Scientist: The target is a nucleotidyltransferase domain-containing protein from Micrococcaceae, or possibly one domain of it, and its partner is a 68-residue minibinder.

Target: MERAEHSHGNQRWWRSTTLGNALDMASFGKPITRKTADRLVAELIDRAKAYNADPTKPCFVQRLRIFGSYLDTAVDPLGDVDVELVLGQRTTDPQEILRYGTPSGRSFPTFTDHLLWPGREAVLILKNRSTAINITQEDIDEITDKTKIIYSMATDETCPPPPPS

Starting binder: MSKKEKKELKRIDKLKKKADKMKNPPKKIMFVLRKASKMVFNKKASEKVKKKISKILDEYKKELEEAQ

The two are predicted to dock like this:
Amino acid sequence: MERAEHSHGNQRWWRSTTLGNALDMASFGKPITRKTADRLVAELIDRAKAYNADPTKPCFVQRLRIFGSYLDTAVDPLGDVDVELVLGQRTTDPQEILRYGTPSGRSFPTFTDHLLWPGREAVLILKNRSTAINITQEDIDEITDKTKIIYSMATDETCPPPPPS
Amino acid sequence: MSKKEKKELKRIDKLKKKADKMKNPPKKIMFVLRKASKMVFNKKASEKVKKKISKILDEYKKELEEAQ
Repeated sequence: MERAEHSHGNQRWWRSTTLGNALDMASFGKPITRKTADRLVAELIDRAKAYNADPTKPCFVQRLRIFGSYLDTAVDPLGDVDVELVLGQRTTDPQEILRYGTPSGRSFPTFTDHLLWPGREAVLILKNRSTAINITQEDIDEITDKTKIIYSMATDETCPPPPPS
Repeated sequence: MSKKEKKELKRIDKLKKKADKMKNPPKKIMFVLRKASKMVFNKKASEKVKKKISKILDEYKKELEEAQ
């Protein structure tokens, strides 16, 4: 989502920007250690496995790949962890997608937003509010040839069968 | 309008032509959703691209409602 209009008034926007800069210097601008990055990657993989274990999700995590500075072991500390996400679809019926999103309590301004909700939800779950994990669904083979697969549903033999509904 | 935006709008036109040949409205919707997802989930995607995809999906939504 692009928030081109910052919904705050001019005074409120200015104060939020000033506070954000101070927080970046104190808290959010810090690089992360490689040990911290390794833990975040392990937890991300666990969340992907848990997500795929839920048969009610209209989509599934097909693949996660890491790219960027995490793969360069000479870089420590890191700024963030760059992750490619490939989602697959569990259903061929758009009505199932709509029924999935309806009880979420979210307002969907358009039919398209409603259809896109399961994929957006997957990104939110995987990111888990971490400012250090950057998730993209772009085809990263057009950006870099240095990637590493960290999760594939095709090789996830530890994932239990979807639970009965 | 940028070269990238023009290219994406042309891809959407080709996508619509292919989807229009399908006879099953649920399949049309899922086809467009699958093929357009990378363009829509890209945080750099233009509003024109998003709106064009939404118009196509709205058209197929009407077809789905009429078929029921």

What is the site like?

Colleague: The target offers nonpolar side chains at Pro94, Ile97, Phe111, Leu115 and Leu116, alongside polar ones including Gln89, Thr112, Gln137 and Glu138. The binder meets them mainly with its second and third helices. All structures and binding effects here are computed, not measured. Each trial changes the binder and is compared with the reference, the best design so far.

Scientist: What does Met30Tyr/Ser54His do to the starting design?

Colleague: It brings a large predicted loss. Met30, in the binder's second helix, lies against the target's Gln89, Thr91, Thr92, Pro94 and Ile97, whereas tyrosine keeps only Gln89 and Thr92. His54 preserves serine's hydrogen bond to Thr112. That suggests a rigid ring fits poorly where flexible methionine sits, though neither swap is isolated.

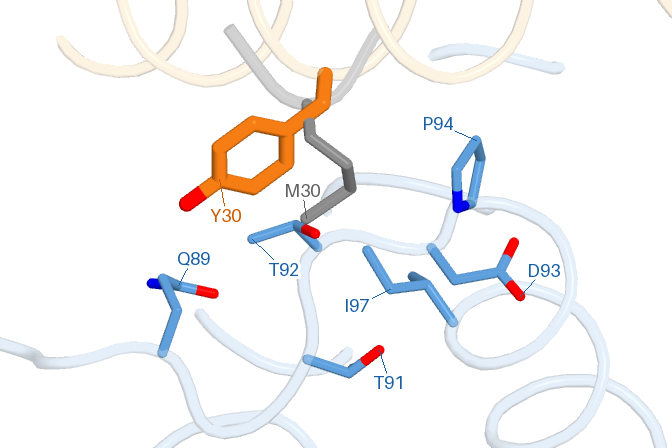
Met30Tyr near the target's Gln89, Thr92, Pro94 and Ile97, with the old side chain gray, the new one orange and target residues blue. In every panel, a dashed line is a polar contact in that particular model; some don't hold up in repeat predictions, and the text doesn't count them.

Scientist: And Pro26Ala/Asn42Lys?

Colleague: This is predicted to bind more tightly and becomes the reference. Ala26 rests on the target's Pro94 just as proline does. In the loop after the second helix, Lys42 gives up asparagine's hydrogen bond and only grazes the target's Glu138. Its positive charge may suit that acidic neighbor, but the contacts don't explain the gain.

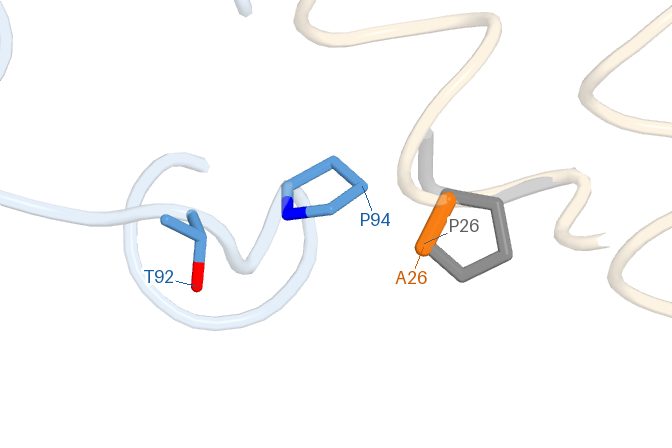
Pro26Ala beside the target's Thr92 and Pro94.

Scientist: How does Lys14Arg/Ser37Gln compare?

Colleague: It scores level with the reference, which stays. Neither lysine nor arginine at 14, in the first helix, holds a target contact. Gln37 reaches farther than serine but merely brushes the target's Leu87 and Gln137, while the binder's Ile29 loses Leu115.

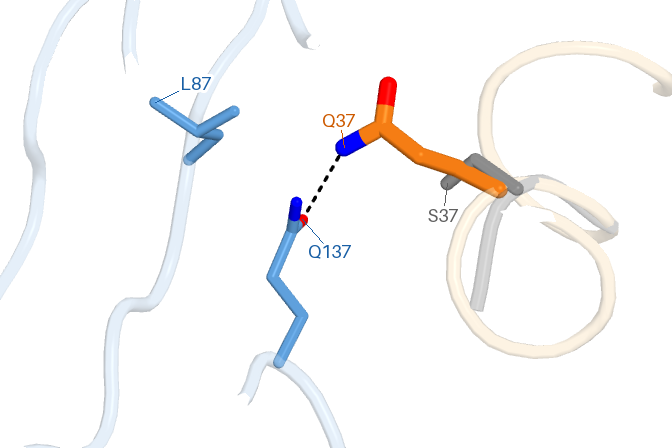
Ser37Gln with the target's Leu87 and Gln137.

Scientist: What about Asp58Glu/Lys61Val/Gln68Ser?

Colleague: The modelled interface deteriorates sharply. In the third helix, Glu58 settles against the target's Phe111, but Val61 loses lysine's contact with that ring, and the binder's Ile29 loses both Phe111 and Leu115. At the tail, Ser68 drops a faint contact with Gln95, which the binder's Leu64 now meets. Valine may be too short to cover Phe111, although the swaps can't be separated.

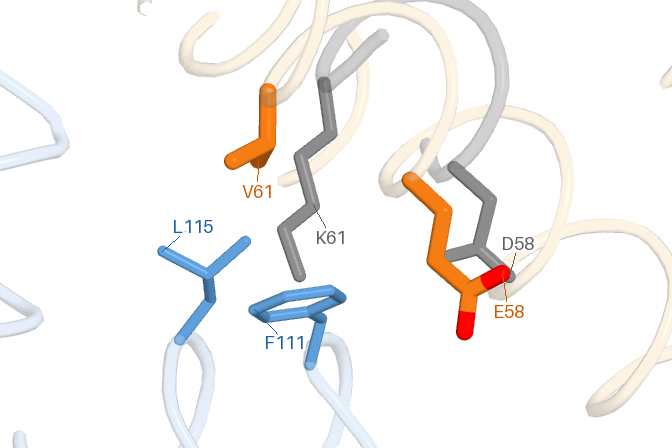
Asp58Glu and Lys61Val near the target's Phe111 and Leu115.

Scientist: What happens with Ser37Gln/Ser54Gln?

Colleague: Predicted affinity is essentially unchanged, so the reference holds. Gln37 now hydrogen-bonds to the target's Gln137. Gln54, however, trades serine's hydrogen bond to Thr112 for simple packing, and the binder's Leu57 loses Leu115. These changes may cancel.

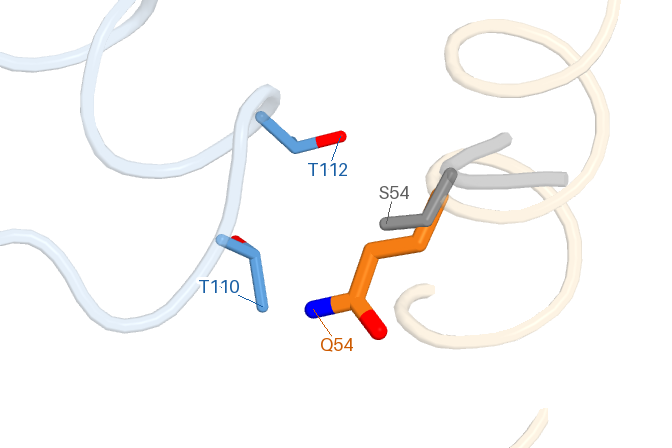
Ser54Gln beside the target's Thr110 and Thr112.

Scientist: And if the swaps are Met30His/Phe41Asn?

Colleague: That is expected to reduce affinity. Like tyrosine, His30 keeps only the target's Gln89 and Thr92. Phe41, late in the second helix, covers Leu116, Gly119, Arg120 and Gln137, while asparagine offers just a hydrogen bond to Arg120. The binder's Arg34 and Leu57 also lose contacts. One polar bond probably can't repay so much lost packing.

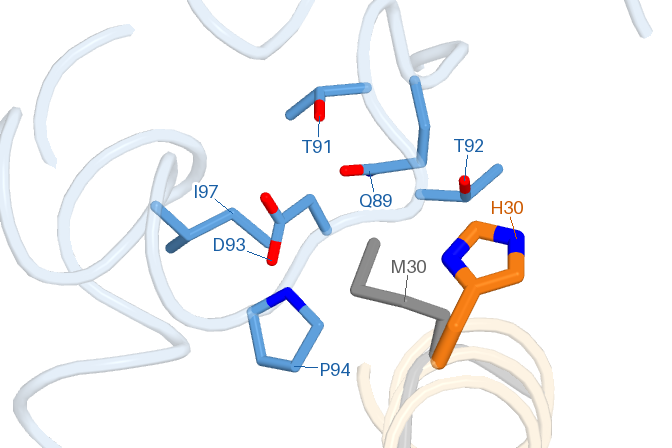
Met30His among the target's Gln89, Thr92, Pro94 and Ile97.

Scientist: Where does Arg34Ser/Phe41Leu/Lys42Asn land?

Colleague: About even with the reference in the predictions, so it isn't kept. Leu41 covers the same target residues as phenylalanine, suggesting an aromatic ring is unnecessary there. Ser34 retains little of arginine's contact with the target's Gln89, while Asn42 restores the hydrogen bond to Glu138.

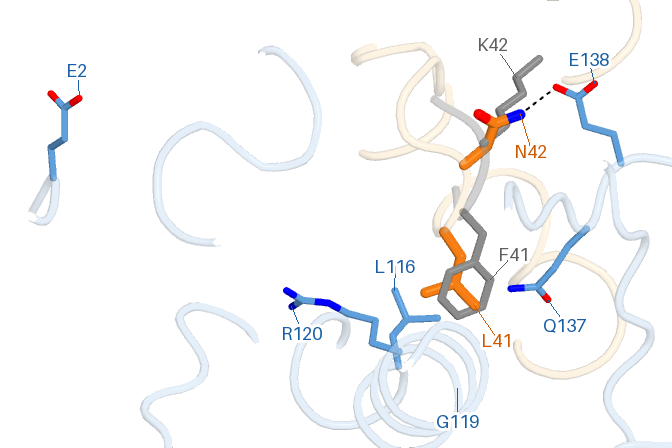
Phe41Leu and Lys42Asn with the target's Leu116, Gly119, Arg120, Gln137 and Glu138.

Scientist: What comes of Ala26Phe/Met30Ile/Leu64Ile?

Colleague: It is predicted to bind much more weakly, and the binder shifts on the target. Phe26 still meets the target's Pro94, but Ile30 holds only Thr92 and Pro94, and Ile64 loses leucine's light contacts with Pro94 and Gln95. Branched isoleucine may lack methionine's reach, and extra bulk at 26 could contribute to the shift.

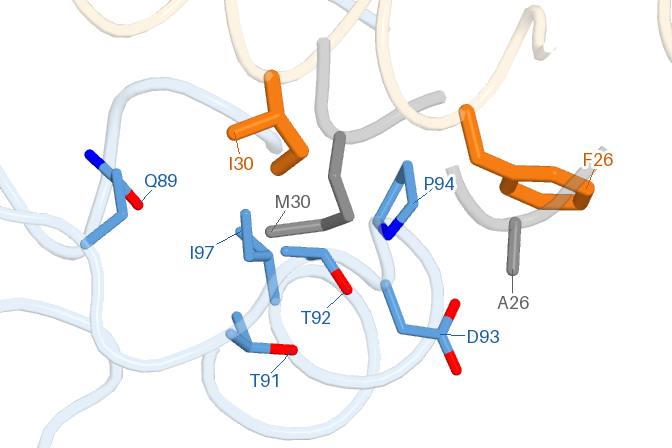
Met30Ile and Ala26Phe near the target's Gln89, Thr92, Pro94 and Ile97.

Scientist: How about Leu33Met/Arg34Phe?

Colleague: There is no real predicted change, and the reference stands. In the middle of the second helix, Met33 takes over leucine's packing on the target's Leu115 and Leu116. Phe34 lies against Gln89 as arginine does, though the binder's Met30 loses that partner. Both positions seem to accept other sizeable side chains.

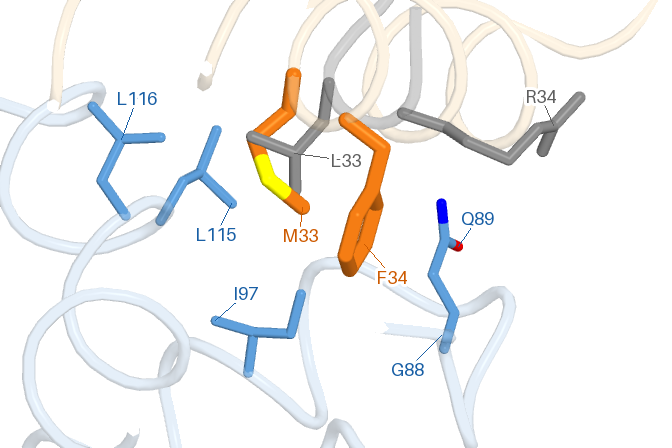
Leu33Met and Arg34Phe by the target's Gln89, Leu115 and Leu116.

Scientist: What does Lys42Met/Lys43Ile do?

Colleague: It scores below the reference. Met42 makes firmer contact with the target's Glu138 than lysine does, and Ile43 grazes the target's Asn21, where lysine has no steady partner. Those contacts don't account for the loss. Removing two positive charges from a loop near an acidic residue might.

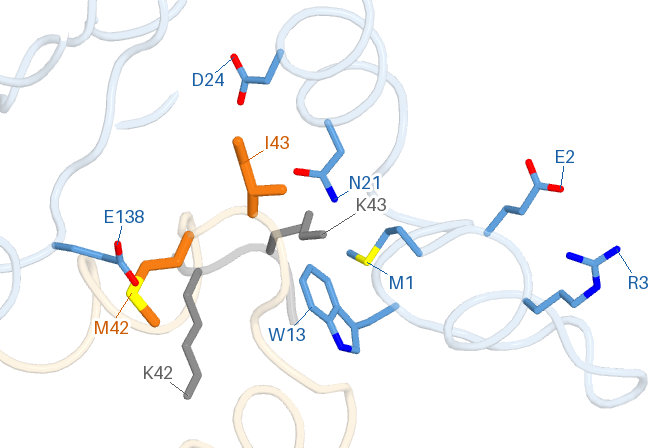
Lys42Met and Lys43Ile with target residues including Asn21 and Glu138.

Scientist: And Ser37Gln/Lys38Pro/Phe41Leu?

Colleague: The modelled interface improves, and this becomes the reference. Gln37, unlike serine, lies against the target's Leu116 and hydrogen-bonds to Gln137. Pro38 nestles against Gln137 and Glu138, where lysine only skims Gln137. Leu41 keeps Leu116, Gly119 and Arg120 but lets go of Gln137. The binder's Lys42 gains a salt bridge to Glu138, although its Glu8 comes near that like charge, and Ile29 and Leu57 lose Leu115.

Gln37 and Leu41 each appear in earlier trials without a gain, so proline or the combination may be responsible, perhaps by seating this end of the helix better.

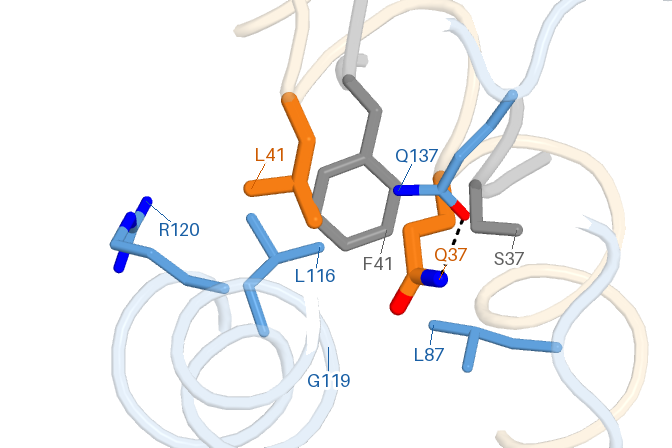
Ser37Gln and Phe41Leu beside the target's Leu116, Gly119, Arg120 and Gln137.

Scientist: From there, what does Leu33Arg/Gln37Thr/Pro38Tyr give?

Colleague: A predicted loss. Arg33 leaves the target's Leu116, lies along Ile97 and Leu115, and hydrogen-bonds to Gln89 and the Leu115 backbone. Meanwhile the binder's Met30 loses its packing and a backbone hydrogen bond with Gln89. Tyr38 keeps proline's partners, but the shorter Thr37 loses Gln137, a plausible cost that isn't isolated here.

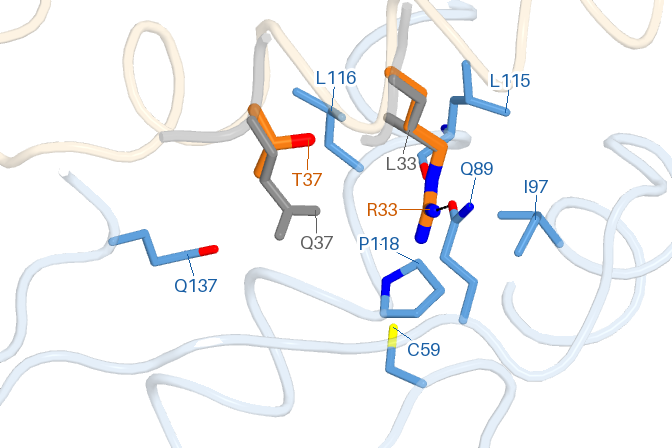
Leu33Arg and Gln37Thr near the target's Gln89, Ile97, Leu115, Leu116 and Gln137.

Scientist: What about Arg34Ile/Val40Leu?

Colleague: Expected affinity stays about the same, as does the reference. Ile34 still meets the target's Gln89, and Leu40 rests on Leu116 as valine does, so the added bulk finds no new partner. The binder's Met30 loses Thr91 and its backbone bond to Gln89, with no evident net cost.

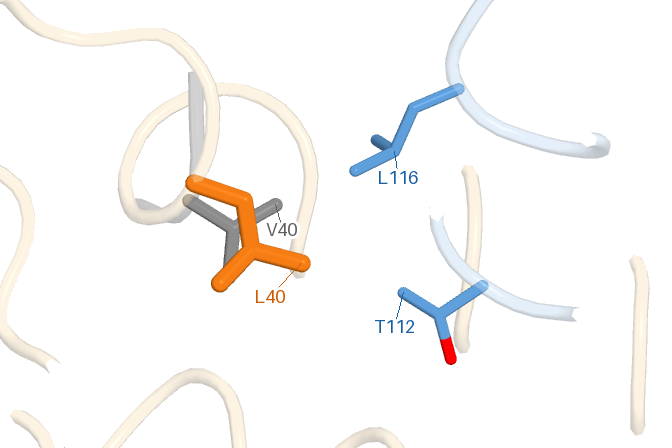
Val40Leu beside the target's Thr112 and Leu116.

Scientist: How does Leu33Arg/Lys61Leu fare?

Colleague: It roughly ties the reference in the predictions and isn't adopted. Arg33 again bonds to the target's Gln89 and Leu115 backbone, while the binder's Met30 loses Gln89 and its Ile29 and Leu57 regain Leu115. Arginine thus looks tolerable, pointing to 37 or 38 for the earlier loss. Leu61 keeps lysine's contact with Phe111, suggesting that reach matters more there than charge.

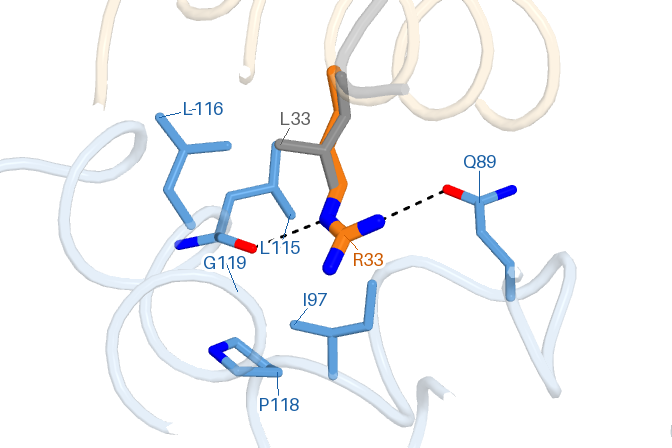
Leu33Arg among the target's Gln89, Ile97, Leu115 and Leu116.

Scientist: And Arg11Asp/Leu33Asp/Asp58Glu?

Colleague: This is predicted to bind more weakly. Asp11 loses arginine's faint contact with the target's Glu142, and Glu58 only brushes Phe111, like aspartate. Asp33 keeps Leu115 but not Leu116, and the binder's Gln37 loses its hydrogen bond to Gln137. A short, charged side chain probably suits the target's leucines poorly, though the other swaps may contribute.

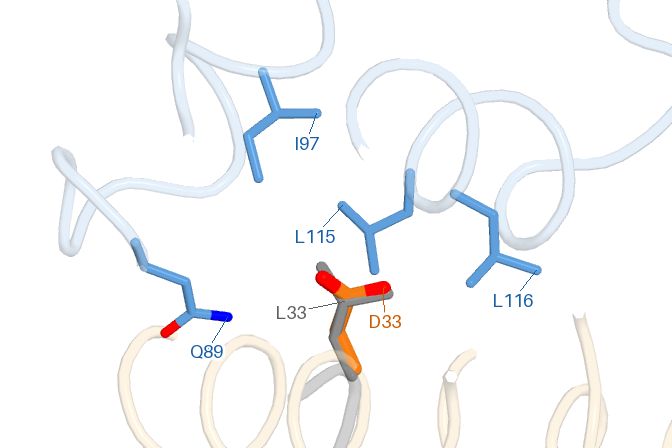
Leu33Asp with the target's Gln89, Ile97, Leu115 and Leu116.

Scientist: What happens with Leu33Lys/Leu64Ile?

Colleague: The modelled interface is neither better nor worse, so the reference remains. Lys33 behaves much like arginine, giving up the target's Leu116, packing on Ile97 and Leu115, and bonding to Gln89 as the binder's Met30 loses it. A long carbon chain can apparently cover nonpolar surface while its charged tip finds a polar partner. Ile64 sheds only a light contact with Gln95.

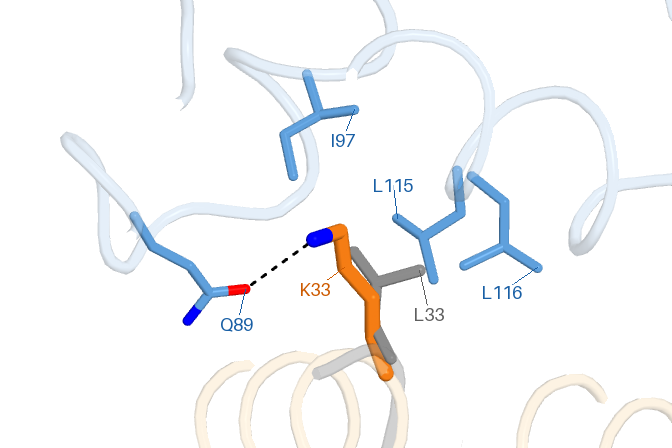
Leu33Lys near the target's Gln89, Ile97, Leu115 and Leu116.

Scientist: And Ile29Met/Met30Leu/Lys42Asn?

Colleague: It is expected to reduce affinity. Met29 adds the target's Leu115 to isoleucine's contacts with Pro94 and Phe111. Leu30 keeps Thr92, Pro94 and the backbone bond to Gln89 and picks up Asp93, but no longer packs against Gln89, Thr91 or Ile97. Asn42 replaces the salt bridge to Glu138 with a hydrogen bond. Either the altered packing or the lost charge pair could explain the result.

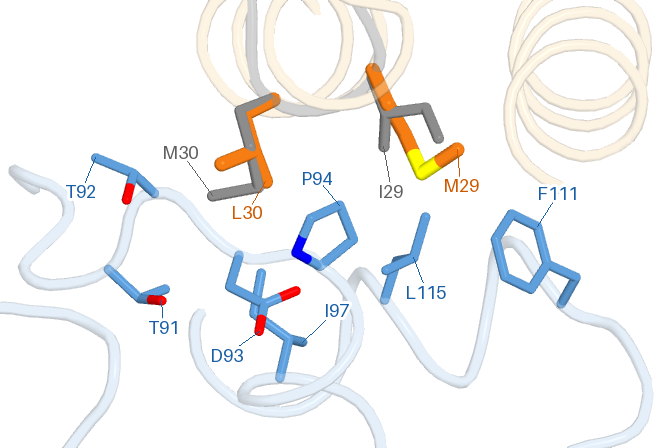
Ile29Met and Met30Leu with the target's Thr92, Pro94, Ile97, Phe111 and Leu115.

Scientist: Which design comes out best overall?

Colleague: The one carrying Pro26Ala/Ser37Gln/Lys38Pro/Phe41Leu/Asn42Lys. It scores far above the start, and its interface is predicted with confidence.

Final binder: MSKKEKKELKRIDKLKKKADKMKNPAKKIMFVLRKAQPMVLKKKASEKVKKKISKILDEYKKELEEAQ

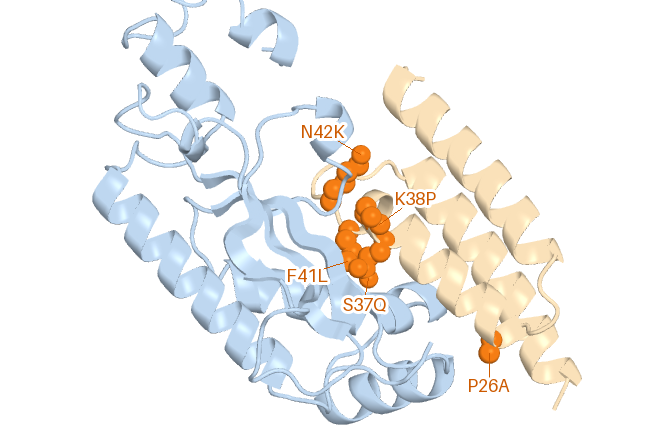
The final complex, with the target pale blue, the binder pale orange and side chains that differ from the start as orange spheres.

Scientist: So what does this target want from a binder?

Colleague: The predictions favor a second helix anchored by Met30, spanning the target from Gln89 to Ile97. Every trial replacing it scores lower, always alongside other swaps. Nearby, they favor Ala26 on Pro94 and Ile29 on Pro94 and Phe111. Position 33 suits leucine or methionine, or a long lysine or arginine, against the target's Leu115, while 34 is permissive.

Farther along, the favored set is Gln37 bonding to the target's Gln137, Pro38 beside it, and nonpolar side chains at 40 and 41 over Leu116. The binder's Lys42 and Lys4 both form salt bridges with Glu138. On the third helix, Ser54 bonds to the target's Thr112, while Leu57 and a lysine or leucine at 61 cover Phe111.

Judging from combined swaps, the predictions argue against rings or branched side chains at 30, aspartate at 33, threonine at 37 together with tyrosine at 38, asparagine at 41, valine at 61, and removing both lysines from the loop facing Glu138.